# Side-chain changes in a minibinder against UPF0102 protein MnTg02_00468

The target is the bacterial UPF0102 protein MnTg02_00468.

Target sequence: MTDRIKARKARRQRSYRKGRWAEQIAAAFLMAKGYRILNRRFRCPVGEVDLIAVRGRRLAFVEVKVRPTLDAALWAVTPRQQDRISRAAAYWLQSRPLEGDQDIGLDVIALAPWRWPRHVTNAFLA

Starting binder sequence: MNENIKKVAKLFDKFLKEVEEEAKEDKEFAKEPIEMMIMFAENGLKEVPGLSEENKKLIEERIEILKEKLKELEE

Computed backbone of the complex, before any changes:
């Protein structure tokens, strides 16, 4: 294995672990806003979502993005990722029937160094 | 709200344990997550409305623990 390949693998491992730290910060941020975390890193055959959280009647499926700026993080969610999040949300709901008038949201939490997180509710249509 | 802040404090504790494990292998890599968490927690004390003095103290205690850990890593 060349030094370049080994360096690229090390960078991916650090990037993965930074994603875990970012996810924990986003979870803490949601909890401070009154959400209860129902699931983290939900994966299923048709998709995935970083956080599933509820506050009152609002059920949120949240994608967490970390970029050098908040604007870059907000634009980092591609149409393919949106589709995977929507499919994961549908899959999760199949085993958890809604009670009454729950509001379903597909949200983004944008993180950037030294910036307060930005939570965009209903960033995509379910 | 008190219950959610206690859960946030527990997340800080879990976060610190994970960072301590990482620091055994790479001290420099472990510093950035601690700095980020301190900054988020300090801004949270300003930005989160309705925190009781008990809840503020819970978060402030974690900030001090994180700051002490950061000093240890800076040797």
């Amino acid at each position: 294995m060349t030094d370049r390949i080994k360096a690229r693998k090390a960078r991916r491992q650090r990037s993965y672990r930074k994603g875990r730290w970012a996810e924990q910060i986003a979870a803490a941020f949601l909890m401070a806003k009154g959400y209860r975390i129902l699931n983290r890193r939900f994966r299923c055959p048709v998709g995935e979502v970083d956080l599933i959280a509820v506050r009152g009647r609002r059920l949120a499926f949240v994608e967490v993005k970390v970029r050098p700026t908040l604007d870059a993080a907000l634009w980092a969610v591609t149409p393919r990722q949106q589709d995977r999040i929507s499919r994961a949300a549908a899959y999760w709901l199949q085993s958890r029937p809604l009670e009454g008038d729950q509001d379903i949201g597909l949200d983004v939490i944008a993180l950037a160094p030294w910036r307060w997180p930005r939570h965009v509710t209903n960033a995509f249509l379910a | 709200m008190n219950e959610n802040i206690k859960k946030v404090a527990k997340l800080f504790d879990k976060f610190l344990k994970e960072v301590e494990e990482e620091a055994k292998e790479d001290k420099e890599f472990a510093k950035e997550p601690i700095e980020m968490m301190i900054m988020f927690a300090e801004n949270g004390l300003k930005e989160v409305p309705g925190l009781s003095e008990e809840n503020k103290k819970l978060i402030e205690e974690r900030i001090e623990i994180l700051k002490e850990k950061l000093k240890e890593l800076e040797e």

All structures and binding outcomes here are computed predictions, not measurements.

## The tryptophan loop and the target helix

The first design carries p.Met39Trp, in the binder's second helix, where methionine rests against Trp114 of a target loop. With this change, it is likely a better binder than its parent, the starting sequence. The tryptophan keeps that contact and also reaches target Arg115 and Trp116, so the gain may come from a broad ring covering more of the loop. The change is kept.

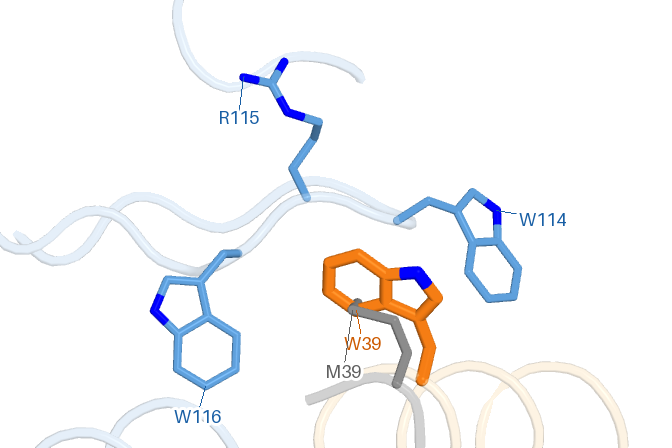
The p.Met39Trp change beside target Trp114, Arg115 and Trp116, with the old side chain gray, the new one orange and target residues blue. Here and below, any dashes link polar atoms that lie close in one sampled model; some don't hold up in repeat predictions, and the text doesn't count them.

In the binder's first helix, p.Phe15Tyr alters a ring that lies against target Trp21 and Gln24. It is predicted to be a large improvement. Tyrosine retains both contacts, adds target Arg20 and hydrogen-bonds to the backbone of Trp21. The hydroxyl is the only chemical difference, and it plausibly helps seat the ring on this partly polar stretch of helix. This design becomes the parent.

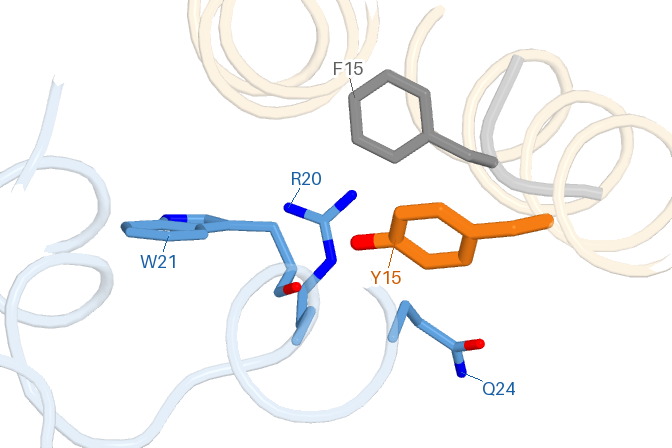
The p.Phe15Tyr change with target Arg20, Trp21 and Gln24.

Next comes p.Asp26Asn + p.Met36Glu + p.Glu47Asp. Binder Asp26, in a loop, has no consistent partner, while Met36 sits against target Trp21 and Trp114, and Glu47 against target Trp116. Against the parent, this variant loses heavily on predicted affinity. It has no reliable bound position. A charge between two tryptophans is a reasonable suspect, though the changes are not separated.

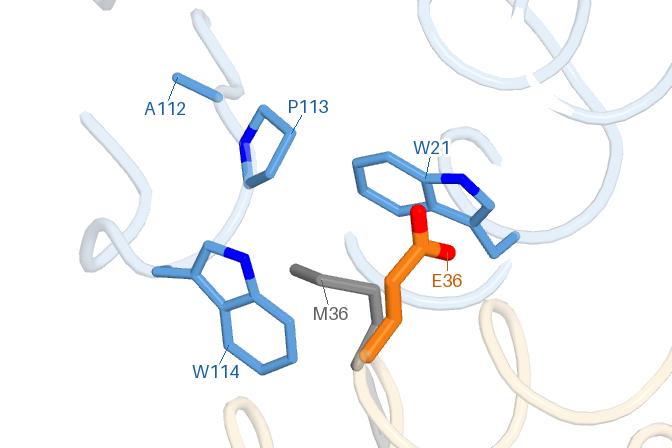
The p.Met36Glu change, laid onto the parent's pose, near target Trp21 and Trp114.

In p.Lys7Leu + p.Leu11Ile + p.Asp26Met, the same loop position changes along with two first-helix residues: Lys7 grazes target Met31, and Leu11 presses against it. Carrying these, the binder is predicted to be much weaker than the parent. Its placement is too uncertain to read contacts from. Isoleucine branches close to the backbone and may fit this helical site poorly, but either companion could be responsible.

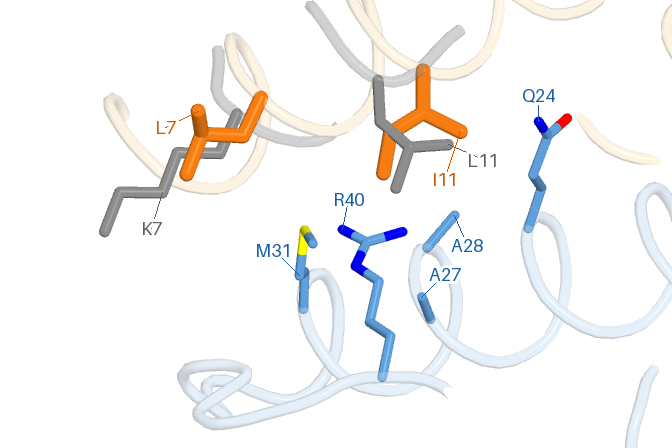
The p.Lys7Leu and p.Leu11Ile changes with target Ala27, Ala28 and Met31.

The combination p.Leu11Ile + p.Glu22Gln + p.Met37Val alters that leucine again, together with Glu22, which forms a salt bridge with target Arg20, and Met37, which brushes target Ile25. The result is likely a far poorer binder than the parent. No dependable complex emerges. Losing a charge pair and putting two beta-branched residues into helices could each contribute.

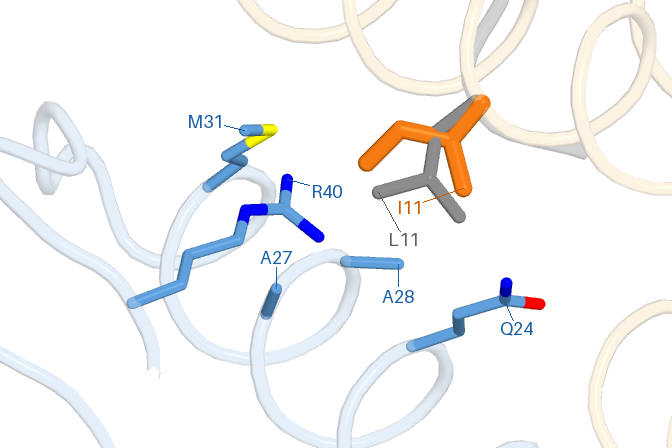
The p.Leu11Ile change among target Gln24, Ala27, Ala28 and Met31.

## The ends of the interface and its hydrophobic center

With p.Asn4Gly + p.Phe29Tyr, the binder changes near the start of each helix. Its Asn4 lightly contacts target Met31 and Gly34, and its Phe29 has no lasting contact. The pair is likely a wash. Glycine still skims target Met31, tyrosine meets target Arg14, and binder Val48 leaves target Trp116. These look like minor peripheral adjustments, and the parent stays.

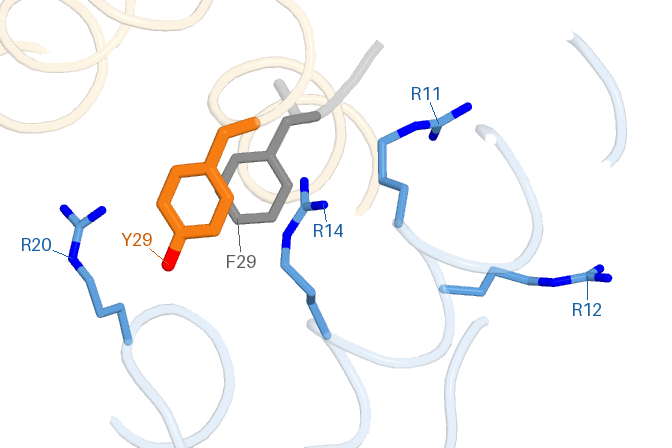
The p.Phe29Tyr change near target Arg11, Arg12, Arg14 and Arg20.

On its own, p.Asn4Glu replaces the same asparagine beside target Met31 and Gly34. Against the parent, the variant loses by a wide margin on modelled affinity. It cannot be placed with confidence. Since glycine is tolerated, the trouble probably lies in what glutamate brings: a longer, negative side chain near the end of a target helix, where backbone carbonyls would disfavor it.

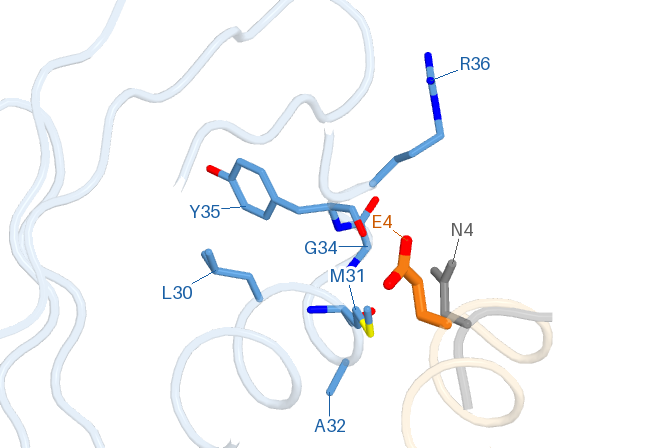
The p.Asn4Glu change, superposed on the parent's pose, with target Met31, Ala32, Gly34 and Tyr35.

The design p.Ile5Phe + p.Gly44Asp changes two binder residues with only glancing contacts, Ile5 at target Ala32 and Gly44 at target Trp116. Carrying both, the binder is expected to be far weaker than the parent. There is no trustworthy arrangement to inspect. Both replacements add bulk and one adds charge, so crowding or a partly buried carboxylate could be the cause.

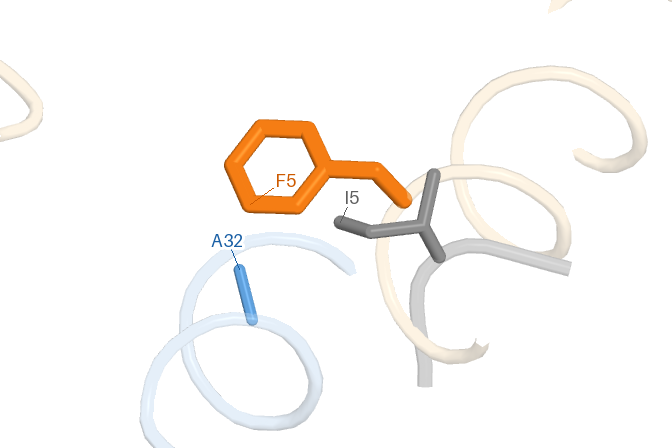
The p.Ile5Phe change beside target Ala32.

In p.Asn4Gln + p.Asp26Tyr + p.Phe40Met, the lightly engaged Asn4 and unpartnered Asp26 change alongside Phe40, which nestles among target Ile25, Ala28, Phe29, Trp116 and Pro117. This is likely a much poorer binder than the parent. Its docking is unresolved. The Phe40 ring spans the target's helix and loop, and a flexible methionine may fill that space less well, although this design does not isolate it.

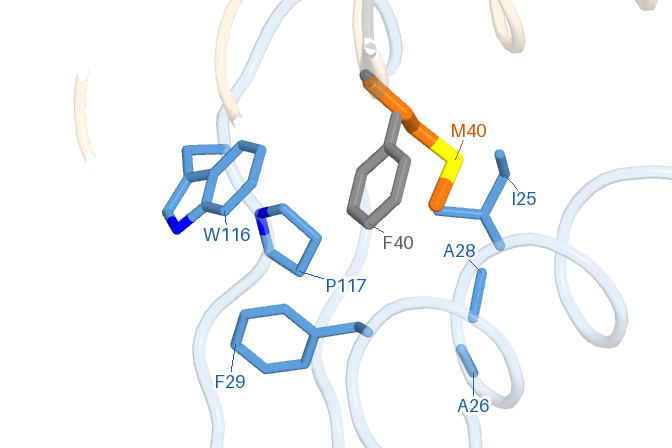
The p.Phe40Met change, laid onto the parent's pose, among target Ile25, Ala28, Phe29, Trp116 and Pro117.

## The arginine-rich edge

Here p.Phe29Tyr appears alone, replacing a binder ring with no regular target partner. It is predicted to make little difference. The tyrosine leans on target Arg17, but contact with a flexible, probably exposed arginine may be worth little. The change is not kept.

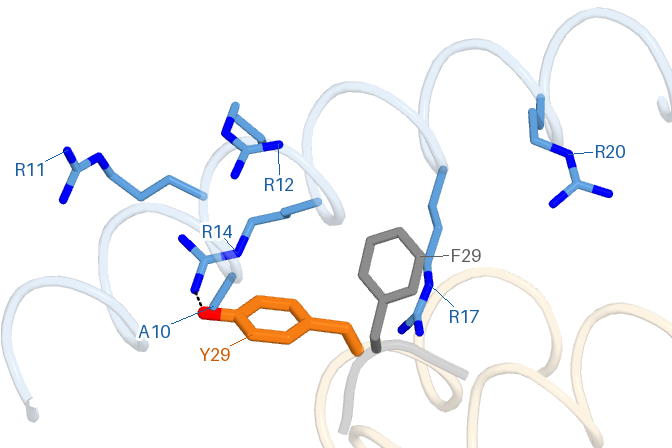
The p.Phe29Tyr change with target Arg14, Arg17 and Arg20.

The set p.Glu22Thr + p.Asp26Tyr + p.Val48Lys replaces the salt-bridge partner of target Arg20, the free loop aspartate, and a loop valine resting on target Trp116. Against the parent, it loses badly on computed affinity. No convincing binding mode is found. Removing two acids and adding a lysine makes the binder more positive, which plausibly suits this arginine-rich target poorly.

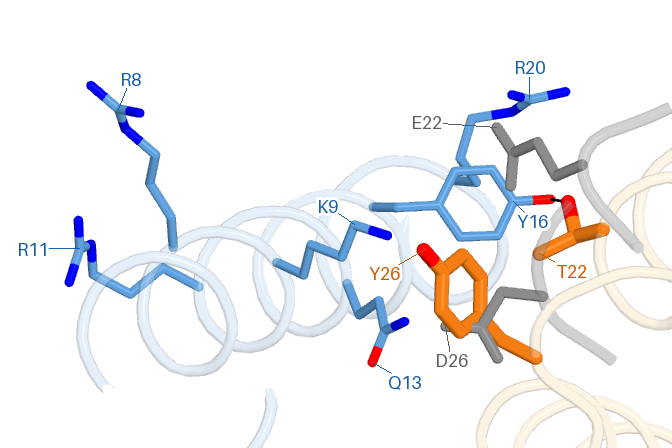
The p.Glu22Thr and p.Asp26Tyr changes near target Gln13, Tyr16 and Arg20.

In p.Glu20Ile + p.Phe29Tyr + p.Trp39Met, binder Glu20 and Phe29 have no settled contacts, and Trp39 by now lies only on target Trp114. Carrying all three changes, the binder is predicted to be stronger than the parent. Tyr29 meets target Gln13, Arg14 and Arg17, Met39 keeps Trp114, and Ile20 finds no partner. Elsewhere, binder Leu11 and Phe12 gain target Ala28, and binder Pro33 gains target Trp21.

The contacts do not fully explain this, since the tyrosine alone is neutral and methionine undoes an earlier gain. The combination may seat the helices a little differently. All three changes carry forward.

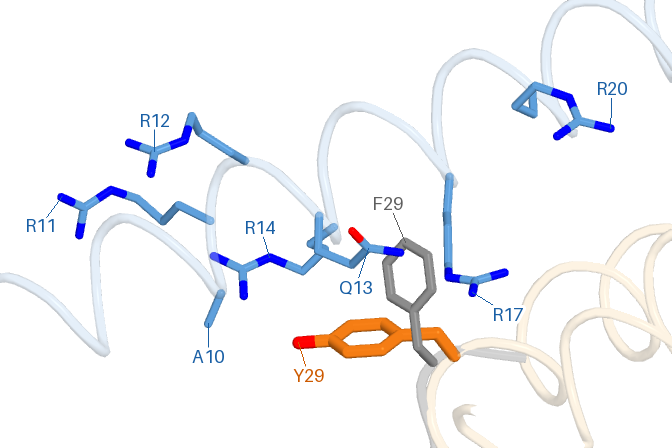
The p.Phe29Tyr change with target Gln13, Arg14 and Arg17.

## The helix face and its flanks

The pair p.Leu11Tyr + p.Pro33Ala replaces a leucine now lying over target Ala27 and Ala28, and a second-helix proline against target Trp21. It gives what is likely a better binder than the parent. Tyr11 covers both alanines, extends to target Met31 and Arg40, and hydrogen-bonds to target Gln24 and Arg40. Ala33 only grazes Trp21. Binder Met1 and Asn4 engage target Ala32, while binder Tyr15 loses its contact and hydrogen bond with Trp21.

The target's small alanines probably leave room for a ring, and removing proline may regularize the binder's helix, so neither change can take sole credit. This design is the new parent.

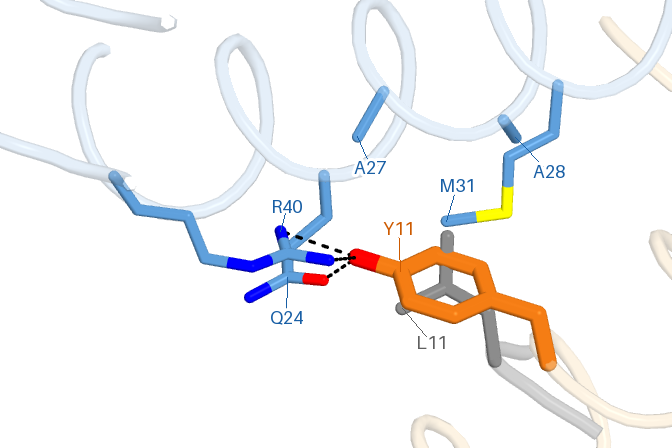
The p.Leu11Tyr change with target Gln24, Ala27, Ala28, Met31 and Arg40.

On the binder's second helix, p.Asn43Asp changes an amide that lies against target Trp116. It is likely a major setback. The complex is no longer well defined. As the two side chains are nearly the same size, charge is the probable cause: a carboxylate is costly to strip of water against an indole ring.

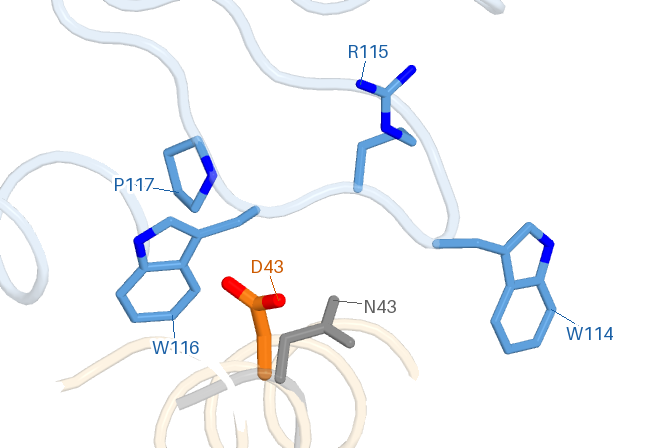
The p.Asn43Asp change, superposed on the parent's pose, beside target Trp114, Arg115 and Trp116.

The p.Asn4Glu change returns in a parent whose Asn4 touches target Ala32 and hydrogen-bonds to its backbone. Against this parent, the variant loses greatly on predicted affinity. No secure placement results. Glutamate cannot donate a hydrogen bond to a carbonyl as asparagine can, and the repeated result supports the idea that this helix end disfavors an acid.

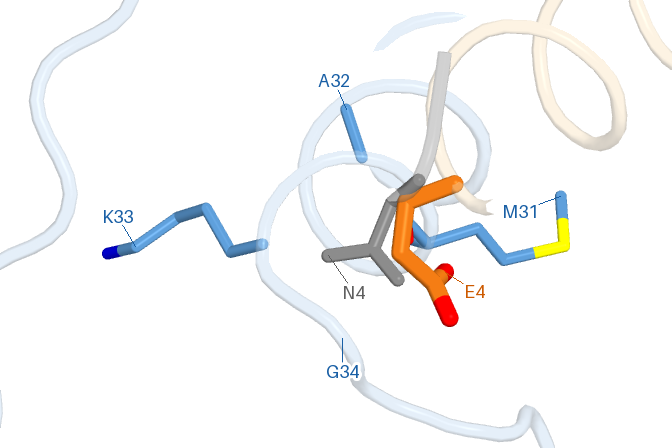
The p.Asn4Glu change with target Met31, Ala32, Lys33 and Gly34.

With p.Tyr11Phe, the binder's ring over target Ala27, Ala28 and Met31 sheds the hydroxyl available to target Gln24 and Arg40. Carrying it, the binder is expected to be no different in strength from the parent. Phenylalanine contacts target Gln24, Ala28, Met31 and Arg40 without the hydrogen bonds, suggesting that the ring matters more than the hydroxyl. The parent keeps tyrosine.

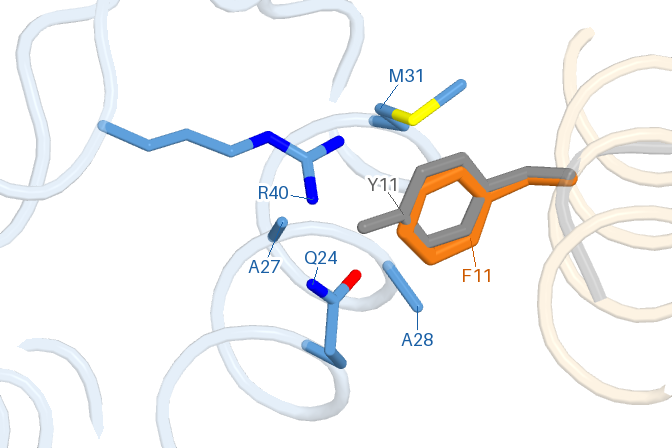
The p.Tyr11Phe change among target Gln24, Ala28, Met31 and Arg40.

Then p.Tyr29Leu replaces a binder ring that now rests on target Arg17, Arg20 and Trp21. This binder is likely on par with the parent. Leucine makes no persistent contact, and the salt bridges from binder Glu22 to target Arg20 and binder Asp26 to target Arg17 disappear. These particular edge contacts apparently contribute little. The parent is unchanged.

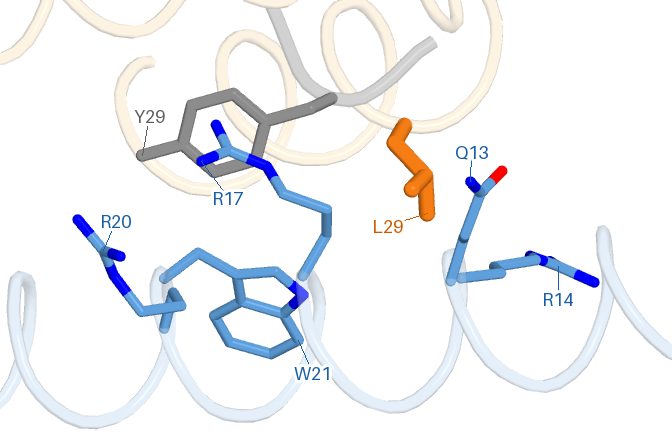
The p.Tyr29Leu change near target Arg17, Arg20 and Trp21.

In p.Tyr11Phe + p.Tyr15Leu + p.Ala33Glu, the binder residues replaced are Tyr11, bonded to target Gln24 and Arg40, Tyr15, against target Gln24, and Ala33, just reaching target Trp21. The combination is likely a large setback. The binder shifts: Phe11 contacts only target Gln24 and Ala28, Leu15 moves to Trp21, and Glu33 brushes target Arg17 and Trp21. Binder Met1 leaves target Ala32 and Lys33. Because p.Tyr11Phe alone is neutral, suspicion falls on the missing ring at 15, the new charge at 33, or both.

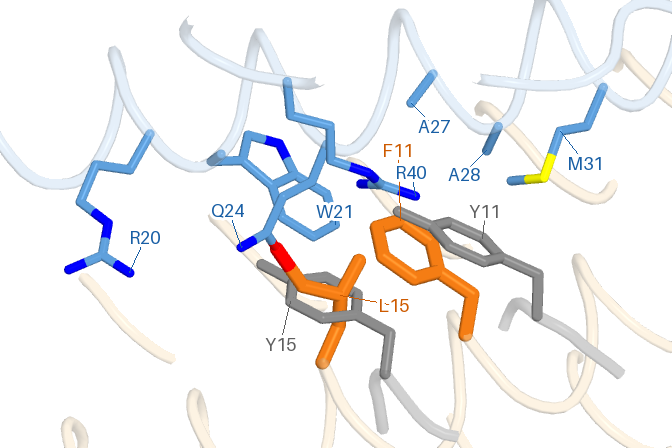
The p.Tyr11Phe and p.Tyr15Leu changes with target Trp21, Gln24, Ala28 and Arg40.

## The whole interface

The best design overall is the one produced by p.Leu11Tyr + p.Pro33Ala, and it is predicted to bind far better than the start. It carries p.Leu11Tyr + p.Phe15Tyr + p.Glu20Ile + p.Phe29Tyr + p.Pro33Ala, with position 39 back at methionine.

Final binder sequence: MNENIKKVAKYFDKYLKEVIEEAKEDKEYAKEAIEMMIMFAENGLKEVPGLSEENKKLIEERIEILKEKLKELEE

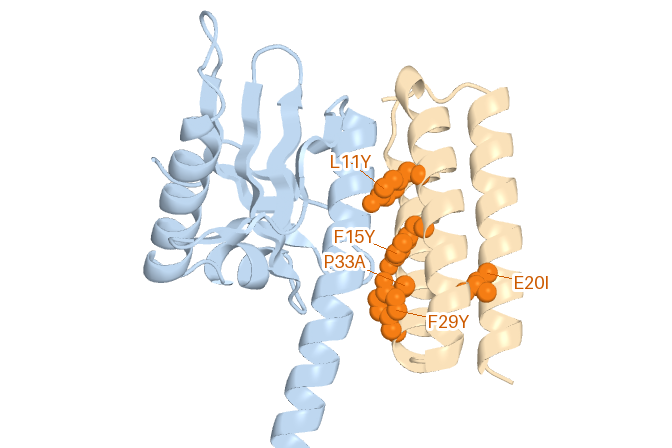
The final complex, with the target pale blue, the binder pale orange and side chains that differ from the start as orange spheres.

The predictions favor a binder that lays aromatic rings along the target helix from Trp21 to Ala32. Tyrosine at binder position 15 has the clearest support, and position 11 accepts tyrosine or phenylalanine. Binder Val8, Phe12, Met36 and Phe40 complete the hydrophobic face, with Phe40 reaching across to the tryptophan loop, though none is tested alone. Against that loop, binder position 39 can be methionine or tryptophan, depending on the background, and position 43 prefers neutral asparagine to aspartate.

At the arginine-rich edge, binder position 29 is permissive. Keeping the acids at 22 and 26 seems prudent, although they are only ever changed in combinations. The clearest things to avoid are acids at binder positions 4 and 43. With less certainty, the predictions also disfavor new charges at 33, 36, 44 and 48, isoleucine at 11, and the loss of the rings at 15 and 40. Although the target is rich in positive charge, the center of this site appears to want neutral, well-fitting side chains.